Substitutions in a minibinder designed against acyl carrier protein

The binder covers a largely helical, acidic surface of an acyl carrier protein from Pseudomonadota, where aspartates and glutamates surround a patch of leucine, methionine and alanine. All structures and binding effects described here are computed, not measured.

Target sequence: MVLSKEQSGVEARVLSVVTEVLAIEGEPPALESSLIEDLGADSLDRLSLFMALEDEFGDSISEEDAEGLATLRDIVECISGRLGENAVASQS

Starting binder sequence: PEPREVVALLRALRDPLRDIYEDSEDPEELVAAVSRAVEEVARERGFSEELAAYVLYRLVPRFLALFERRRRRRRRRARRRARRAA

Folding the sequences together gives this model.
Amino acid sequence: MVLSKEQSGVEARVLSVVTEVLAIEGEPPALESSLIEDLGADSLDRLSLFMALEDEFGDSISEEDAEGLATLRDIVECISGRLGENAVASQS
Amino acid sequence: PEPREVVALLRALRDPLRDIYEDSEDPEELVAAVSRAVEEVARERGFSEELAAYVLYRLVPRFLALFERRRRRRRRRARRRARRAA
């Protein structure tokens, strides 16, 4: 599997969605930030966030996968893994 | 619909949706309130009716599931307290 610079773009896109959906002002949060404990996302916030991420990336995140995602890094890795599965042959 | 527009509409809905979730007592009332909020916010922000309908279509099933899980949990706790008090 060969990762390209487009995979780091996933981080920027996730942070953009999170920042806007959760109305975070100022500096972007660190990837180690916990959705619940650091960012204060409640169940409704998480619902909106994952709906927005599905639209941003064009993939569904299953309820099972969503429940296991505690930090922003977890989200980025989940999305990157799914996109990597679909784009592994992109070498041009 | 553009992902940017979906995100922007969901952000604008954040406070109204929280109020609806906290204030609603039954699922029919909740659906009606969510529908009004999405339409009003989208209109006020200049989003298309198509975007509003799309967001509403995706949002309502998820919101109801969350609401019903909370409601079911409250009923189970209430029954346990009633049984102990008897």

The 86-residue binder meets this surface mainly with helices 1 and 3. Every substitution is in the binder, and each mutant is built on and compared with the working design, the best so far.

The mutant P3S, E28R, E49D, R62K is predicted to bind about as tightly as the starting design, which stays in place. Ser3, in the N-terminal loop, hydrogen bonds to target Glu56, whereas proline lay against target Asp55 and Glu56. In helix 3, Lys62 keeps the arginine's salt bridge to target Glu54 and its packing on Leu47, and adds Met51, suggesting that either long cation serves. Positions 28 and 49 have no lasting target contact.

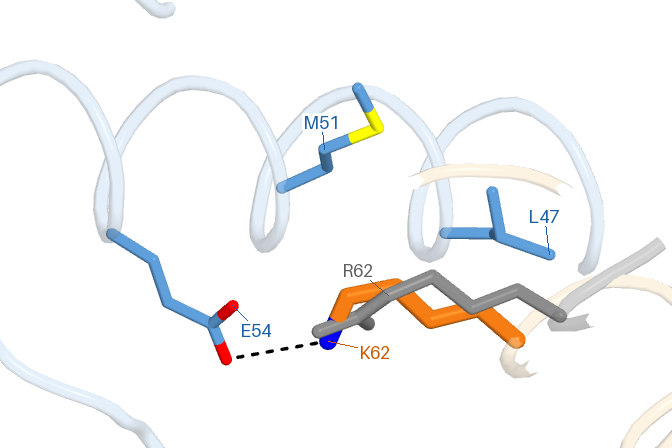
R62K near target Leu47, Met51 and Glu54, with the old side chain gray, the new one orange and target residues blue. Throughout, dashed lines are the polar contacts of just the one model drawn; the text counts only contacts that most of the models share.

V7A is predicted to improve binding and becomes the working design. In helix 1, valine touched target Val17 and Glu20, while alanine touches only Glu20. Binder Arg58 also loses its salt bridge to target Asp55. Lost contacts do not explain a gain, but a smaller side chain may let the helix settle more comfortably.

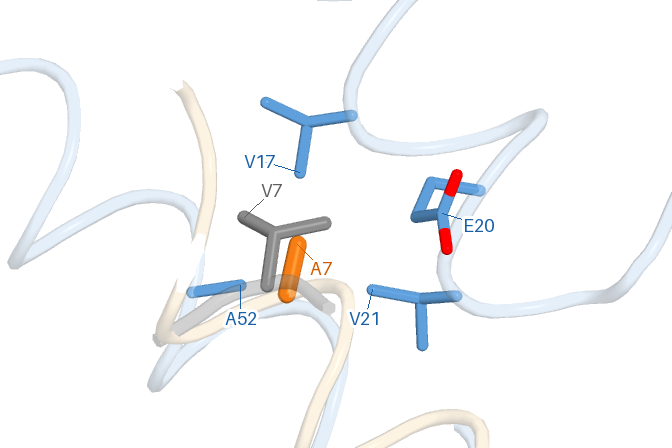
V7A with target Val17, Glu20, Val21 and Ala52.

Together, A8L, R11V, Y54L and L66M are predicted to impair binding severely. The binder adopts a different pose, with Met66 on target Met51 and Ala52, whereas leucine sat on Ser43 and Leu44. Leu8, Val11 and Leu54 make no stable contact, so Arg11's packing on target Glu20 and Ala23 and Tyr54's hydrogen bond to target Asp55 are gone. No single substitution can be blamed.

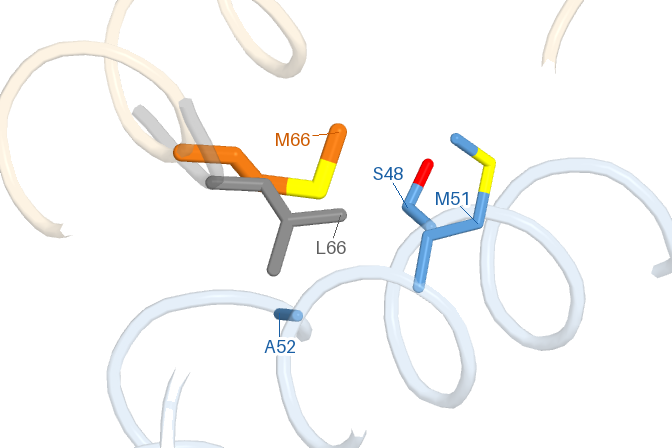
L66M near target Ser48, Met51 and Ala52, with the old binder superposed on the new pose.

With R11Y alone, the binder is predicted to bind far more weakly. Arg11 in helix 1 lay along target Glu20 and Ala23, and the tyrosine mutant has no reliable pose. A flexible, positive side chain probably suits this acidic edge better than a neutral ring does.

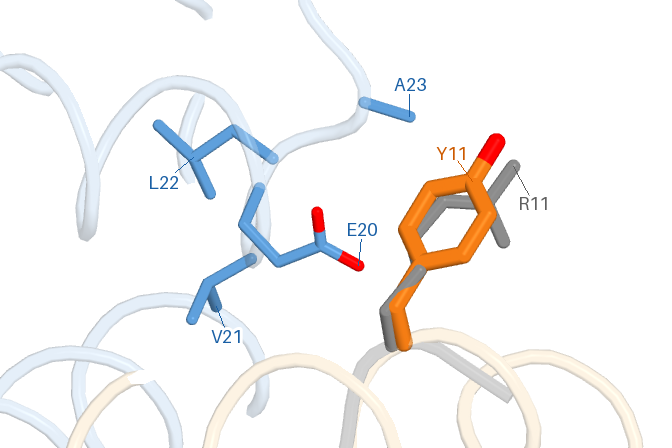
R11Y, overlaid on the earlier pose, beside target Glu20, Val21, Leu22 and Ala23.

The combination R4S, V6K, L10S, R18K is predicted to impair binding greatly. Ser4 loses the arginine's bonds to target Ser16 and Glu56, and helix 1 docks differently. Position 6 moves from target Asp55 to Asp42 and Leu44, and position 18 trades salt bridges with target Asp42 and Asp45 for one with Glu54. Leu10 covered target Ser48, Met51 and Ala52, but Ser10 lies by Ser43 and Leu44. Losing that nonpolar anchor may contribute to the shift.

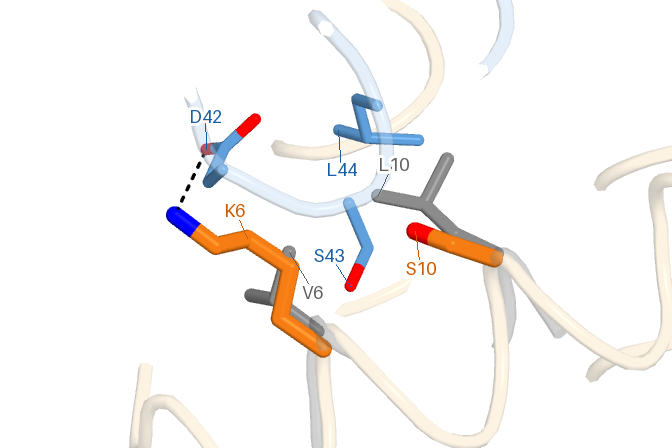
L10S and V6K with target Asp42, Ser43 and Leu44, the old binder overlaid on the new pose.

R11F with R58I is predicted to bind much more weakly. No dependable pose emerges. Position 11 again receives a ring, and isoleucine in helix 3 cannot reproduce Arg58's pairing with target Glu54, though it might still pack on Met51. Since R11Y is damaging alone, the cost of R58I is unclear.

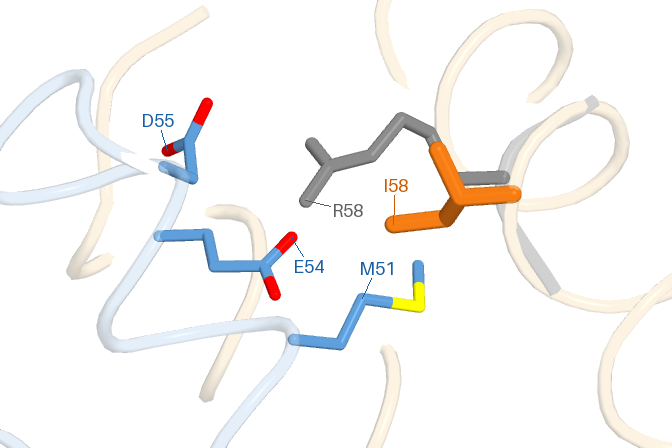
R58I, placed on the earlier pose, near target Met51, Glu54 and Asp55.

L17A is predicted to impair binding sharply. Both leucine and alanine at this helix 1 position only graze target Leu44, and binder Arg58 even regains its salt bridge to target Asp55. The contacts do not account for the loss; leucine may instead support the packing of the binder's own helices.

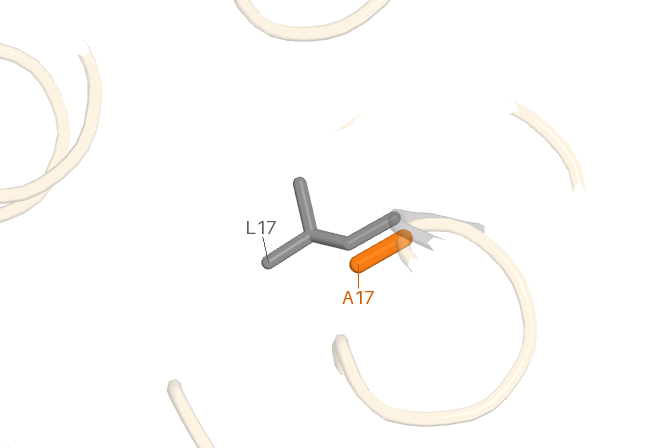
L17A, with no target residue near enough to show.

The mutant R11E, R18K, R58I, L66K is predicted to bind far more weakly. It cannot be placed with confidence, so the explanation rests on the old contacts. Glu11 would put a negative charge beside target Glu20, Ile58 cannot pair with target Glu54, and Lys66 brings charge to where leucine covered target Ser43 and Leu44. Lys18 stays positive but may bridge target Asp42 and Asp45 less well than arginine.

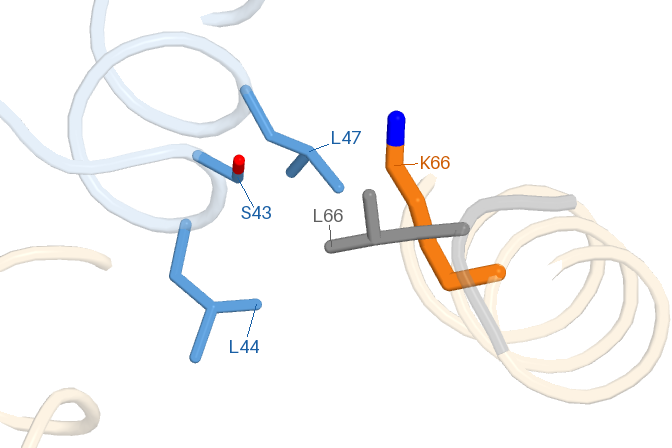
L66K, superposed on the earlier pose, with target Ser43, Leu44 and Leu47.

On its own, L13Y is predicted to impair binding heavily. Leu13 in helix 1 has no persistent target contact, yet the mutant lacks a credible pose. The interface offers no explanation, although the larger ring could disturb the binder's core.

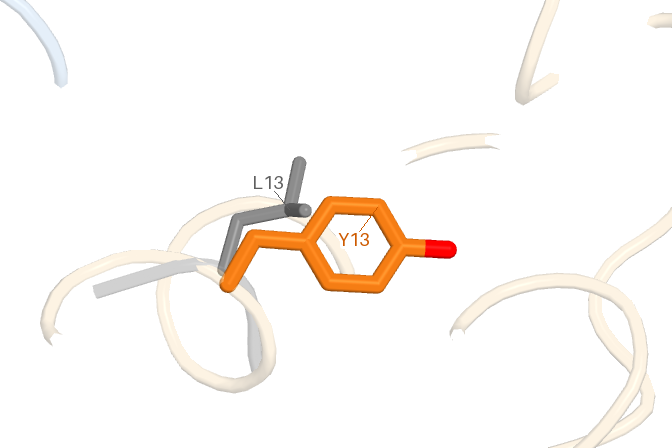
L13Y on the earlier pose, with no target residue close enough to draw.

A7D is predicted to bind more weakly. Alanine rested against target Glu20, whereas aspartate hydrogen bonds to target Ser43 in a changed pose. Repulsion from Glu20 is a plausible cause. Of the residues tried here, small, neutral alanine fares best.

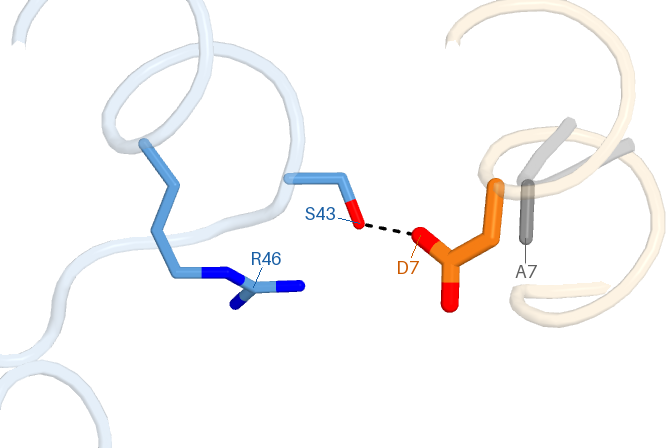
A7D with target Ser43 and Arg46, the old binder laid over the new pose.

Combining R14Q, L17T, F63G and L66V is predicted to impair binding markedly. The pose becomes uncertain. Arg14 in helix 1 packed on target Leu22 and paired with Asp45, a salt bridge that glutamine cannot form. The other substitutions shrink side chains around target Leu44, probably weakening both the nonpolar contact and the binder's internal packing.

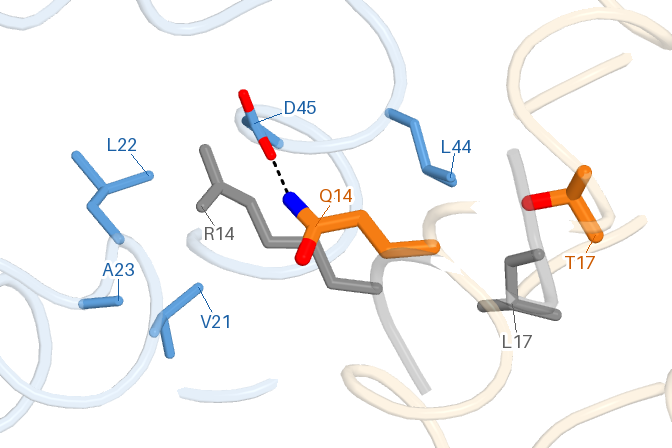
R14Q and L17T with target Val21, Leu22, Ala23, Leu44 and Asp45.

The set A8R, D19R, R45N, A65R is predicted to improve binding and is carried forward. Arg8 in helix 1 packs against target Glu20, which alanine scarcely reached, and Arg65 in helix 3 forms a new salt bridge with target Glu63. Positions 19 and 45 remain off the interface. Added positive charge plausibly complements the acidic target, but no substitution is tested separately.

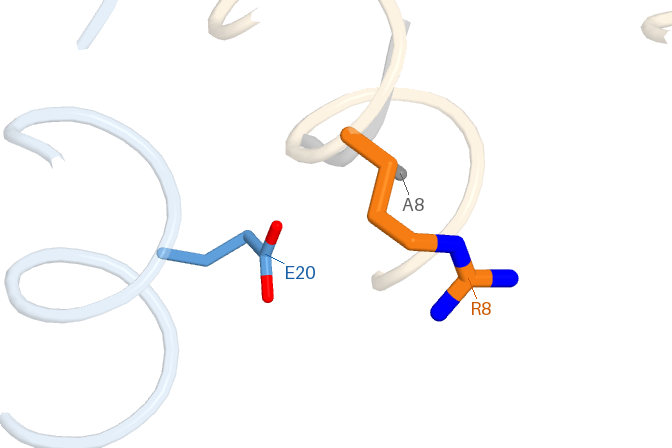
A8R beside target Glu20.

With P3F, V6M, R11Q and R18Y, the design is predicted to bind much more weakly than the updated working design. No trustworthy pose is found. Pro3 had no stable contact, and Val6 touched target Asp55. The likelier causes are the neutral replacements for Arg11, which now pairs with target Glu20, and Arg18, which pairs with target Asp42 and Asp45.

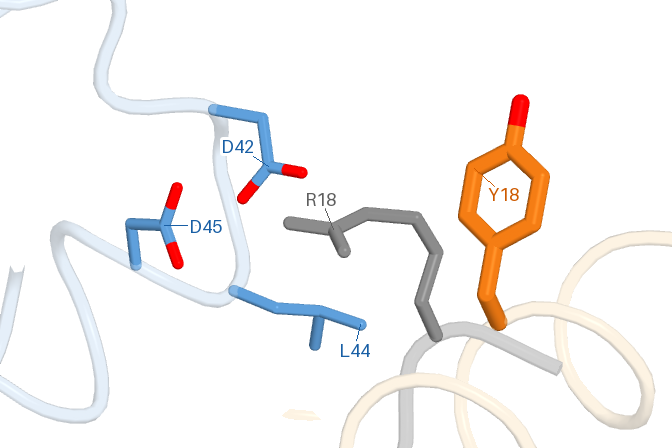
R18Y with target Asp42, Leu44 and Asp45.

The mutant E2A, P3R, R18F, Y54F is predicted to impair binding severely. Its placement is unresolved. The replaced loop residues had no lasting contacts, but Phe18 cannot form salt bridges with target Asp42 and Asp45, and Phe54 lacks the hydroxyl that bonded to target Asp55. Either loss could matter.

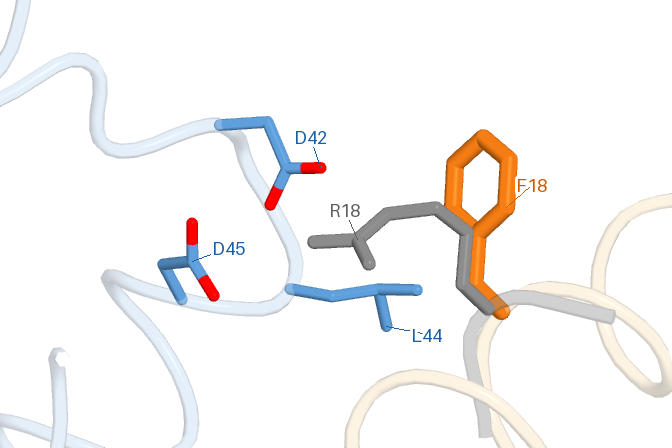
R18F, set on the earlier pose, near target Asp42, Leu44 and Asp45.

L59M with F63L is predicted to bind more tightly and becomes the working design. Both lie in helix 3. Met59 keeps the leucine's contact with target Met51, while Leu63 packs on target Leu47 instead of Leu44, the phenylalanine's partner. Binder Leu17 now packs on target Leu44. These aliphatic side chains may fit the nonpolar patch more closely, though their individual shares are unknown.

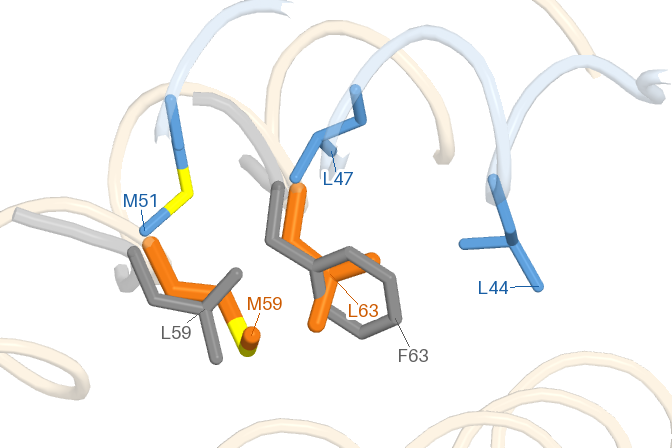
F63L and L59M with target Leu44, Leu47 and Met51.

P3S with E22R is predicted to impair binding greatly. The pose changes, although neither position holds a target contact before or after, so contacts leave the result unexplained. P3S was tolerated in an earlier combination, which casts suspicion on E22R in helix 1 without isolating it.

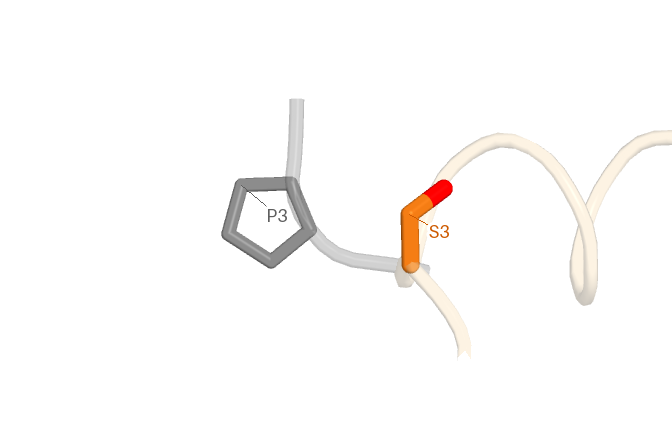
P3S, with the old binder overlaid on the new pose and no target residue near enough to draw.

The mutant V6I, L10I, L17F, R69M is predicted to bind far more weakly. It yields no reliable pose. Val6 touched target Asp55, Leu10 covered target Ser48, Met51 and Ala52, and Leu17 met target Leu44. Their replacements remain nonpolar, so shape may matter, but Met69 also gives up the arginine's salt bridge to target Glu67.

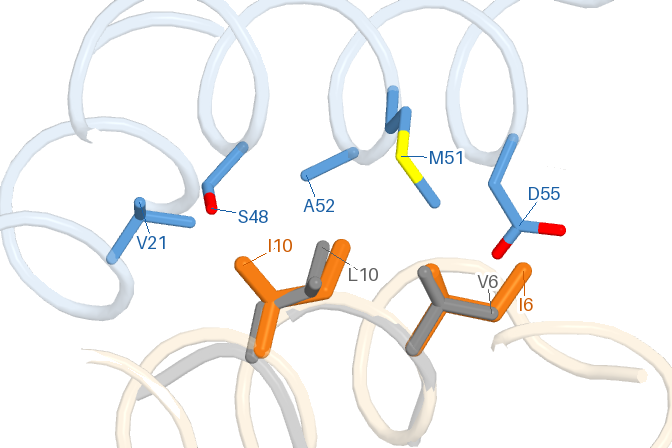
L10I and V6I, modelled on the earlier pose, with target Val21, Ser48, Met51, Ala52 and Asp55.

The best design overall carries V7A, A8R, D19R, R45N, L59M, F63L and A65R. It is predicted to bind far more tightly than the starting design, with a confidently modelled interface.

Final binder sequence: PEPREVARLLRALRDPLRRIYEDSEDPEELVAAVSRAVEEVARENGFSEELAAYVLYRMVPRLLRLFERRRRRRRRRARRRARRAA

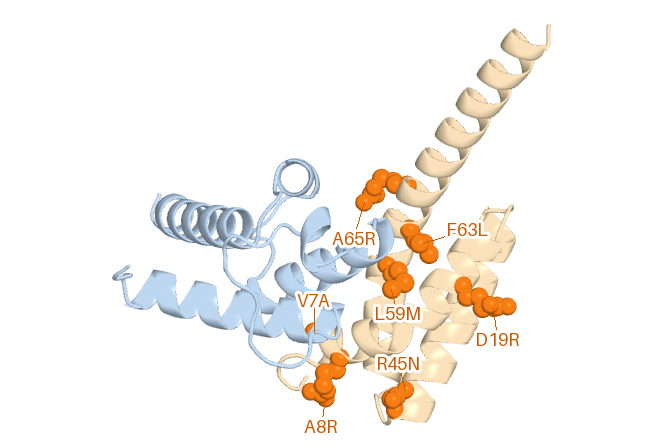
The final complex, with the target pale blue, the binder pale orange and side chains that differ from the start as orange spheres.

For this target, the predictions favor a nonpolar center ringed by positive charge. In the center, binder Leu10, Leu17, Met59, Leu63 and Leu66 cover the patch formed by target Leu44, Leu47, Met51 and Ala52. Around it, binder Arg11 pairs with target Glu20, Arg14 and Arg18 with the Asp42 and Asp45 region, Arg58 and Arg62 with Glu54, and Arg65 and Arg69 with Glu63 and Glu67. Lysine appears acceptable at binder position 62, and position 7 does best small and neutral.

The predictions disfavor aspartate at binder position 7, an aromatic ring at 11, enlarging Leu13 and trimming Leu17, even though these leucines make little or no target contact. Every mutant that replaces Arg18 also fares badly, but that evidence, like the evidence for most other interface positions, comes only from combined substitutions.